# A nanobody against the Spo0A C-terminal domain

A methionine on a helix sits at the centre of this site, with hydrophobic neighbours, a glutamate one turn away and a loop alongside. It belongs to our target, a bacterial protein containing the C-terminal domain of sporulation initiation factor Spo0A.

Target sequence: MSERTAKDAIKKIAKREGKSESEIRQEMEKAIMIGFLNKGTRNMWDNLFGVGKLPSPEEFITVLSMNVGKKKKWDKKAYF

Starting nanobody: QVQLVESGGGLVQPGGSLRLSCVASGFTFSSSSRYEMGWFRQAPGKEREGLSLISSRGLVITSYSDSVKGRFTISRDNAKNTVYLQMNSLKPEDTAVYYCVANLYVGTSSRLYWGQGTQVTVSS

The two are predicted to dock like this:
């Protein structure tokens, strides 16, 4: 997924939620920071993004979109 | 290049307070920079535990763990390229090595850096 494609996804989410892109990015940053910080999600986080990785919102969306085909397995383990 | 240097650790009695400092070098705390900084700790025989993070925009996330329960506060001084952890009401179970972390960005990619750690010991 290109940086442009991930940026376009954020824009679509903002329109759907009736929020600014800035608000959506801040919500994503918060969720990403929580997921990285939390002991209970660390193993799942490391498997998705790499050990010691705190992804950007764009990286986060990219990885999640690539894992949609595994949705039942990781959705059951996903923090969000 | 990028270096994180922790200080302020040491021996403290239960109920006491400490303020940890992490001085960053090799990058600049500017309003146009994207980064997250924060604190983790590792007690003997335990996994590394996240305590708090602060973003370049000022968003603060603190662990919801009962073990820290609002006793630890992160803050930042941009002029000094320094992040602090104020630890109050310290308990023996807070004994650990405390690590500073910084997450820096190049484009849409990030890289995490760790300090060497500073020892905090809470004992009578």
């Amino acid at each position: 997924m290109s940086e442009r494609t991930a940026k376009d996804a954020i824009k679509k989410i903002a329109k759907r939620e009736g929020k600014s892109e800035s608000e959506i990015r801040q919500e994503m940053e918060k969720a990403i920071m929580i997921g990285f910080l939390n002991k209970g999600t660390r193993n799942m986080w490391d498997n998705l993004f790499g050990v010691g990785k705190l992804p950007s919102p764009e990286e986060f969306i990219t990885v999640l979109s690539m894992n949609v085909g595994k949705k039942k397995k990781w959705d059951k383990k996903a923090y969000f | 290049q990028v270096q994180l240097v922790e200080s302020g650790g040491g021996l403290v009695q239960p109920g006491g307070s400490l303020r940890l400092s992490c001085v960053a070098s090799g990058f600049t705390f500017s309003s146009s920079s994207r980064y997250e900084m924060g604190w983790f700790r590792q007690a003997p025989g335990k996994e590394r535990e996240g305590l708090s993070l602060i973003s370049s925009r000022g968003l603060v996330i603190t662990s919801y763990s009962d073990s820290v329960k609002g006793r630890f506060t992160i803050s930042r001084d941009n002029a000094k390229n320094t992040v602090y952890l104020q630890m109050n009401s310290l308990k023996p179970e807070d004994t650990a090595v405390y690590y500073c972390v910084a997450n820096l960005y190049v484009g849409t990619s990030s890289r995490l850096y760790w300090g060497q750690g500073t020892q905090v010991t809470v004992s009578s």

All structures and binding outcomes here are computed predictions, not laboratory measurements. Numbering runs sequentially along each chain, without an antibody scheme.

At the start, binder E36, L53, S55, L59 and I61 surround that methionine, target M33. Binder R34 and R57 form salt bridges with target E29, while CDR3 follows the target loop from G52 to S56.

## The helix face and its neighbouring loop

The first candidate carries Y35R/I61F/T108G, and its predicted binding is weaker than that of the starting design. Binder I61 originally rests on target K30, M33, I34 and L37, T108 makes a backbone hydrogen bond to target S56, and Y35 has no steady partner. The mutant cannot be placed reliably, so the cause is unclear.

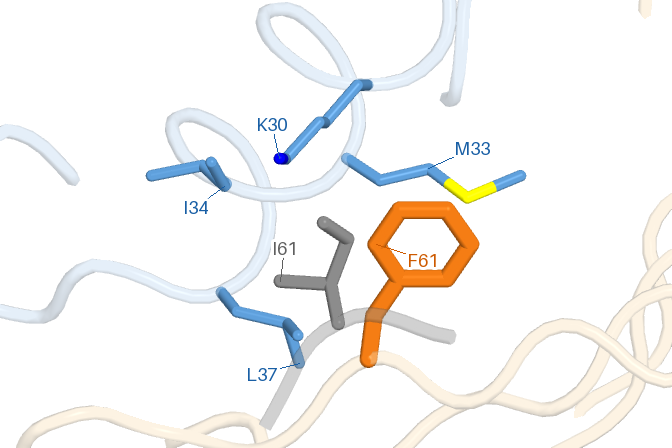
I61F beside target K30, M33, I34 and L37, with the old side chain gray, the new one orange and target residues blue. Each close-up shows one of several predicted models, with close polar atoms joined by dashes; the discussion ignores those that don't recur across predictions.

With E36Q/T108G/L112M introduced, predicted affinity rises. Binder Q36 keeps the packing against target M33 and L54 and adds a hydrogen bond to E29, plausibly because an amide can donate one where a carboxylate would repel. Binder M112 covers target F36 and G52 as leucine did, and Y105 gains a hydrogen bond to the target L54 backbone. Against that, binder G108 gives up most of the threonine's contacts and R34 loses its salt bridge. All three mutations carry forward.

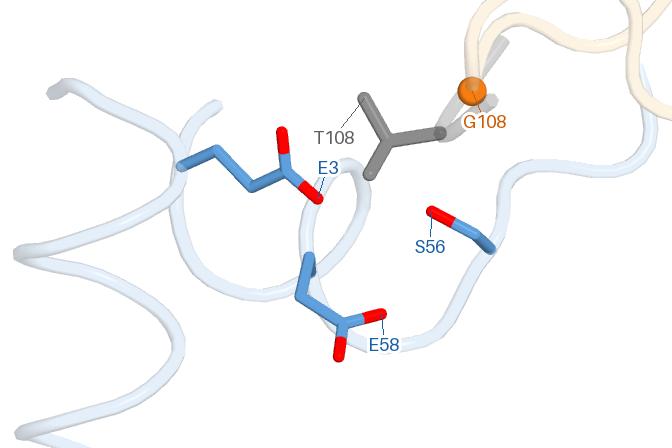
T108G with target E3, S56 and E58.

After Q36M/I54M/M112W, the modelled interface is much less stable, with no dependable pose. Methionine cannot replace the amide's hydrogen bond to target E29, and tryptophan may be too bulky beside target F36 and G52. Binder I54 only grazes the target beforehand.

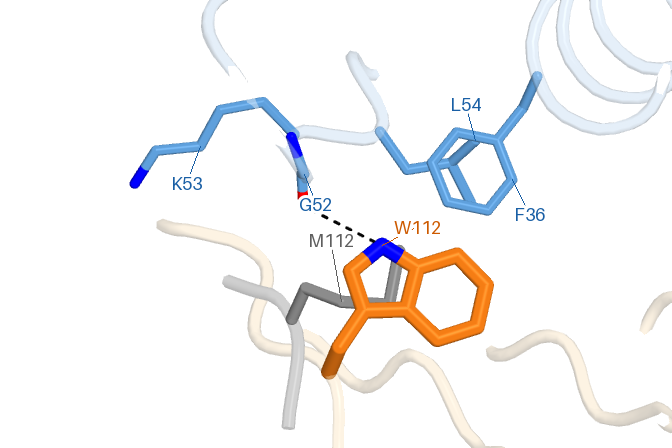
M112W with target F36, G52, K53 and L54.

The I54L/R57S/S109Q candidate is predicted to bind about as well as the best design so far. Binder S57 replaces the salt bridge to target E29 with a hydrogen bond, which may compensate, while binder positions 54 and 109 stay marginal. These mutations are not kept.

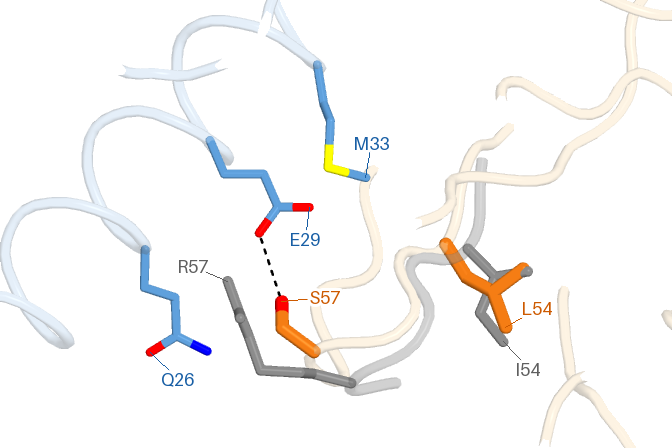
R57S and I54L with target Q26, E29 and M33.

With Q36R/S55G/S110G, computed affinity falls. Binder R36 gains a salt bridge to target E29, but G55 scarcely reaches target M33. Binder G110 lets go of target K53 and L54, and binder N103 and Y105 lose their bonds to the L54 backbone too. The new charge pair apparently cannot offset those losses.

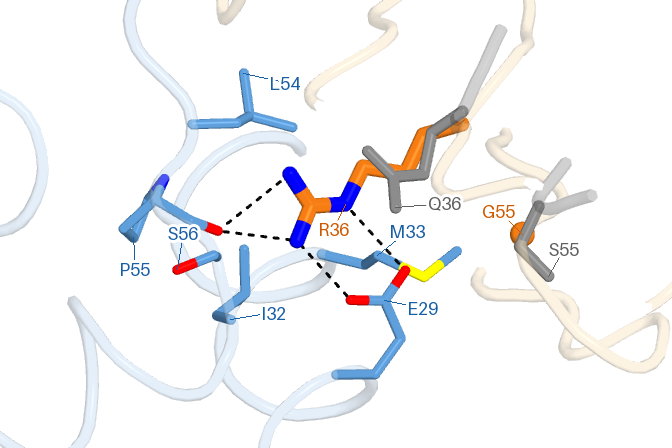
Q36R and S55G with target E29, I32, M33, L54, P55 and S56.

## The CDR2 patch and CDR3 position 105

S55R/I61N/Y105V leaves an interface expected to be far less stable, and no clear pose emerges. Arginine and asparagine probably suit the hydrophobic surface around target M33 poorly, and valine lacks the tyrosine's reach toward the target loop.

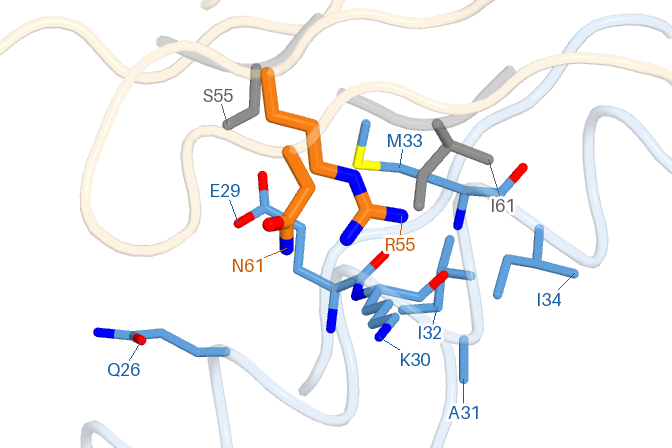
I61N and S55R laid onto the earlier design's pose, near target E29, K30, M33 and I34.

For L59G/Y105L, predicted binding is much weaker than that of the best design so far. Glycine removes the side chain lying on target K30 and M33, and leucine replaces the ring lying on target P55 and S56. Losing both supports may be too much, though the new geometry is uncertain.

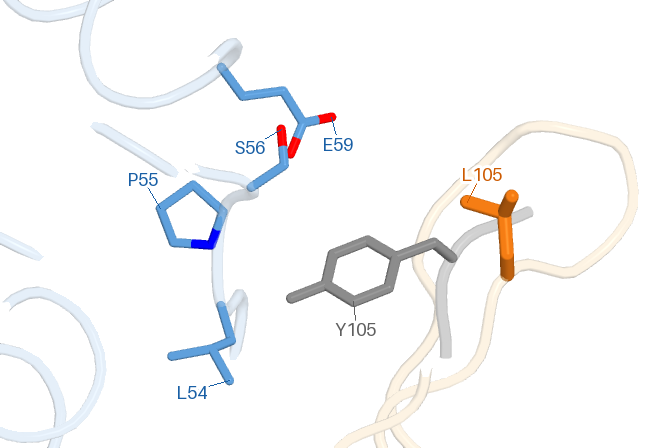
Y105L with target L54, P55, S56 and E59.

With R57N/L59Y, predicted affinity drops sharply, and the binder finds no settled position. Asparagine gives up the charge that pairs with target E29, while tyrosine may crowd target K30 and M33. Since serine was tolerated at binder position 57, the lost charge alone seems an insufficient explanation.

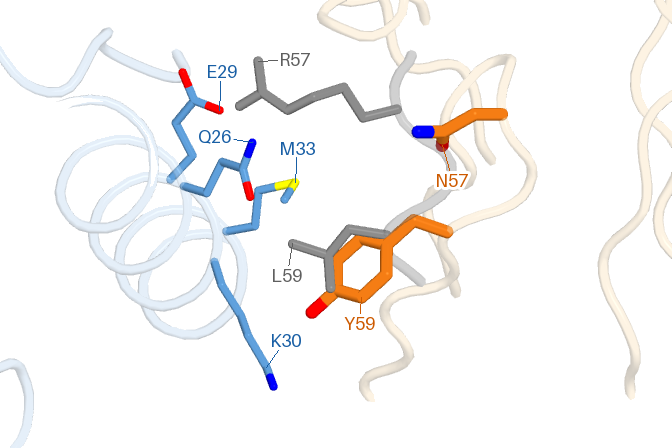
L59Y and R57N with target Q26, E29, K30 and M33.

## Around target E29

After Q36E/Y105I/M112L, the modelled interface is much less stable. Binder E36 puts a negative charge near target E29, where glutamine made a hydrogen bond. Binder I105 still meets target S56 but loses the bond to the L54 backbone, while L112 keeps the methionine's partners. Repulsion and a looser hold on the loop are both plausible causes.

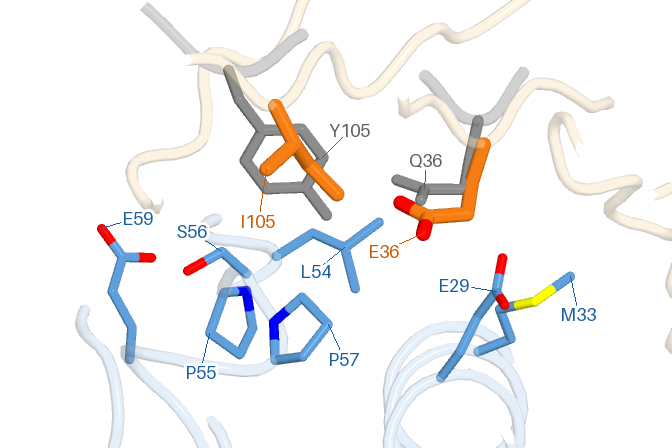
Q36E and Y105I with target E29, M33, L54, P55, S56, P57 and E59.

The Q36E/R57S/Y105L candidate is predicted to bind far more weakly than the best design so far. The two glutamates are again close, and this time binder S57 makes no bond to target E29, so the arginine's countercharge goes unreplaced. Binder L105 only brushes target S56.

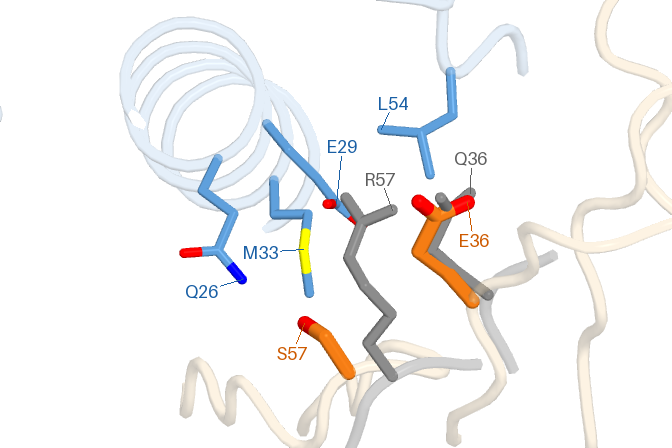
Q36E and R57S with target Q26, E29, M33 and L54.

## Packing across helix and loop

With L59W/Y105D/S110D, computed affinity falls steeply, leaving no trustworthy pose. Binder Y105 and S110 both hydrogen-bond to the target L54 backbone beforehand. Aspartate side chains cannot donate such bonds and would bring negative charge near target E59, while tryptophan may overfill the space by target K30.

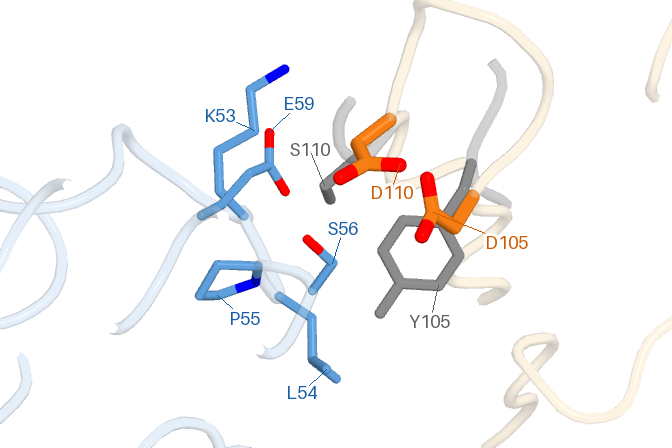
S110D and Y105D laid onto the earlier design's pose, near target K53, L54, P55, S56 and E59.

The interface after Q36I/L53F/I61L is predicted to be far less stable, and its geometry is unresolved. Isoleucine forfeits the hydrogen bond to target E29, and the other two mutations reshape the surface covering target M33 and L37. Hydrophobicity alone does not seem to be enough here.

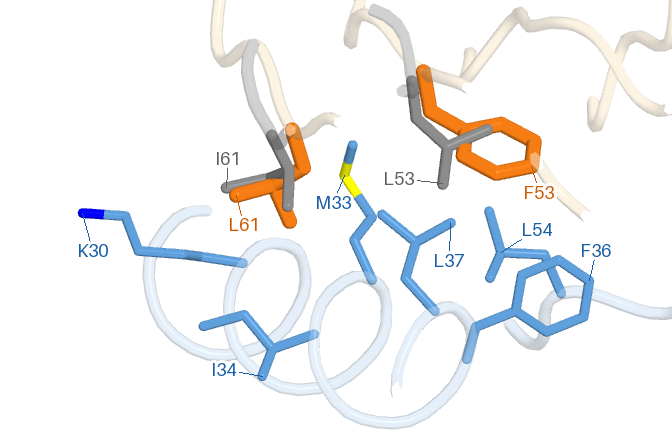
I61L and L53F with target K30, M33, I34, F36, L37 and L54.

For L53G/Y105S, modelled binding is much weaker than that of the best design so far. There is no reliable complex to inspect, but these truncations should strip packing from target M33, F36 and L37 on the helix and from P55 and S56 on the loop.

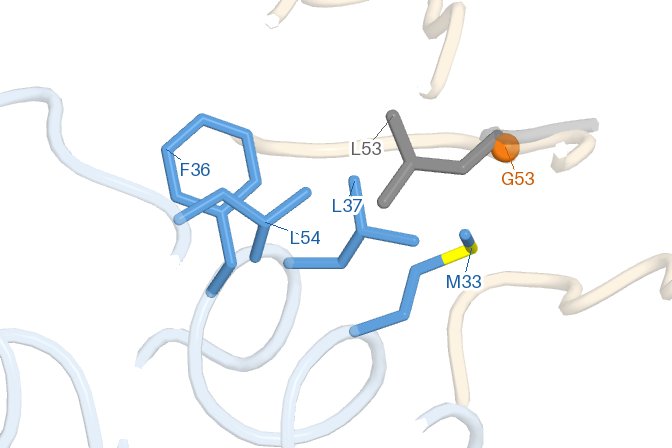
L53G with target M33, F36, L37 and L54.

With L59W/Y105M/M112L, expected affinity falls a long way, and the docking is uncertain. Leucine at binder position 112 already fits in the starting design, so I would sooner suspect the bulk against target K30 and M33 or the loss of the tyrosine's hydrogen bond to the loop.

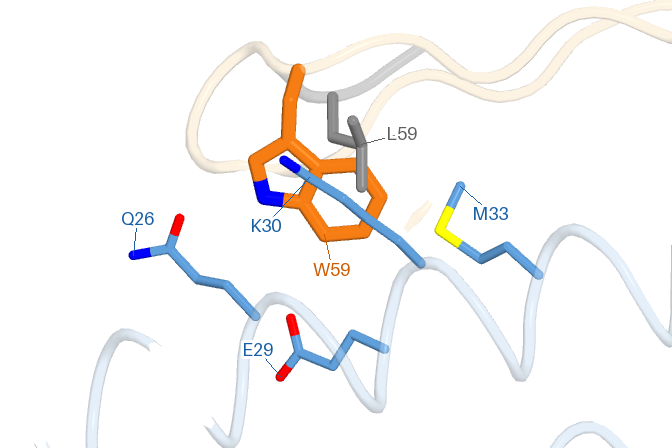
L59W with target Q26, E29, K30 and M33.

## The margins of CDR1 and CDR2

After Y35R/G58S, the modelled interface is plausibly more stable. Neither original residue has a steady target contact; binder R35 now just grazes target E29, and S58 still has no partner. Elsewhere, binder L53 gains target L54 and binder S63 reaches target M33, while Q36 and S55 leave that methionine. The mutated residues' own contacts do not explain the gain, which may be indirect. Both mutations carry forward.

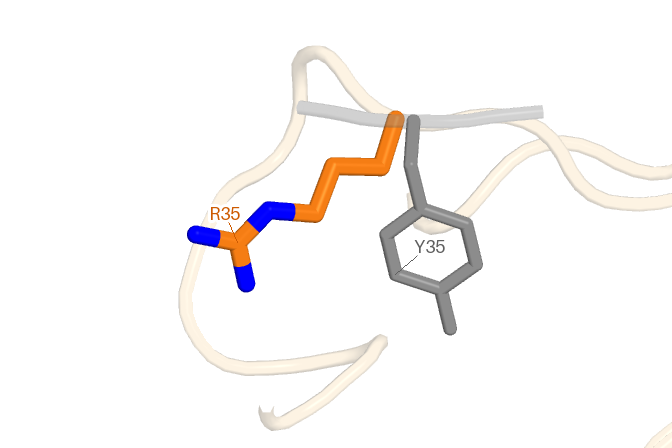
Y35R, with no target residue close enough to be drawn.

The V60G/I61F/Y105L candidate is predicted to bind more strongly than the best design so far. Binder I61, by now lying against target Q26, E29, K30 and M33, gives way to a ring over K30, M33 and I34. Binder Q36 and S55 return to target M33, although Q36 loses its bond to E29. Binder L105 surrenders the tyrosine's bonds to the loop backbone, and position 60 has no steady contact before or after. I61F and Y105L each appeared in losing candidates, so context seems to matter; perhaps glycine lets CDR2 seat the ring. All three are kept.

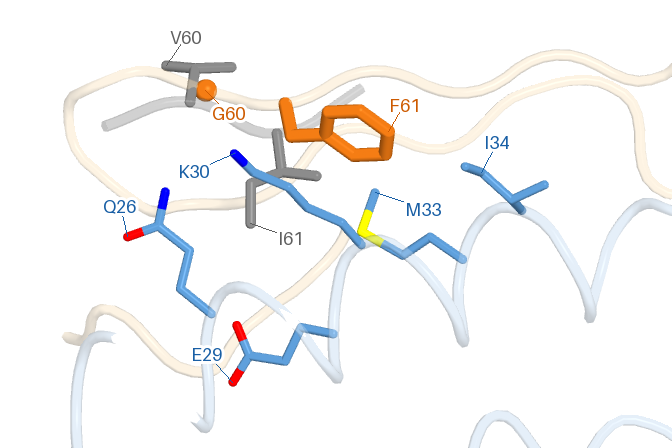
I61F and V60G with target Q26, E29, K30, M33 and I34.

## The interface as a whole

The best design overall carries Y35R/E36Q/G58S/V60G/I61F/Y105L/T108G/L112M. It is predicted to bind far better than the start, with a confidently modelled interface.

Final sequence: QVQLVESGGGLVQPGGSLRLSCVASGFTFSSSSRRQMGWFRQAPGKEREGLSLISSRSLGFTSYSDSVKGRFTISRDNAKNTVYLQMNSLKPEDTAVYYCVANLLVGGSSRMYWGQGTQVTVSS

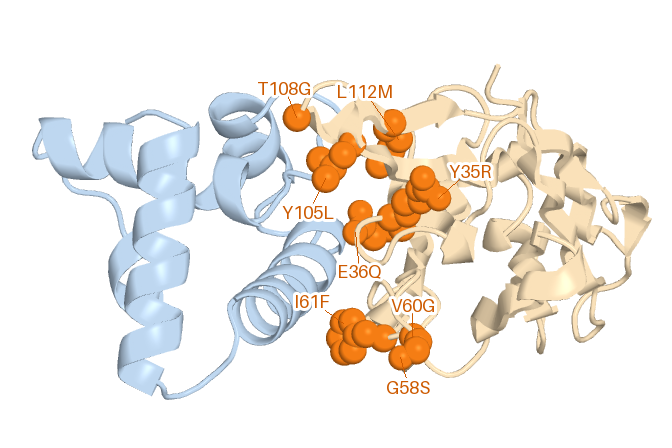
The final complex, with the target pale blue, the binder pale orange and side chains that differ from the start as orange spheres.

No mutation is tested alone, so preferences at single positions are inferences. The predictions favor a close hydrophobic cover for target M33 and its neighbours: leucine at binder position 53, a small serine at 55, and isoleucine or, in the final context, phenylalanine at 61. Near target E29 they favor neutral glutamine at binder position 36 and a hydrogen-bond donor at 57, where arginine also supplies a salt bridge. Along the target loop, they favor polar binder residues N103 and S110 bonding to the L54 backbone, with M112 packed alongside. Binder Y105 can be given up in the final context.

They disfavor combinations that put acids near target E29 or E59, bring large or polar replacements onto the M33 patch, or cut binder L53 or S110 back to glycine. Binder L59 is also best left alone: every candidate replacing it fares much worse, although it is not among the final design's main contacts.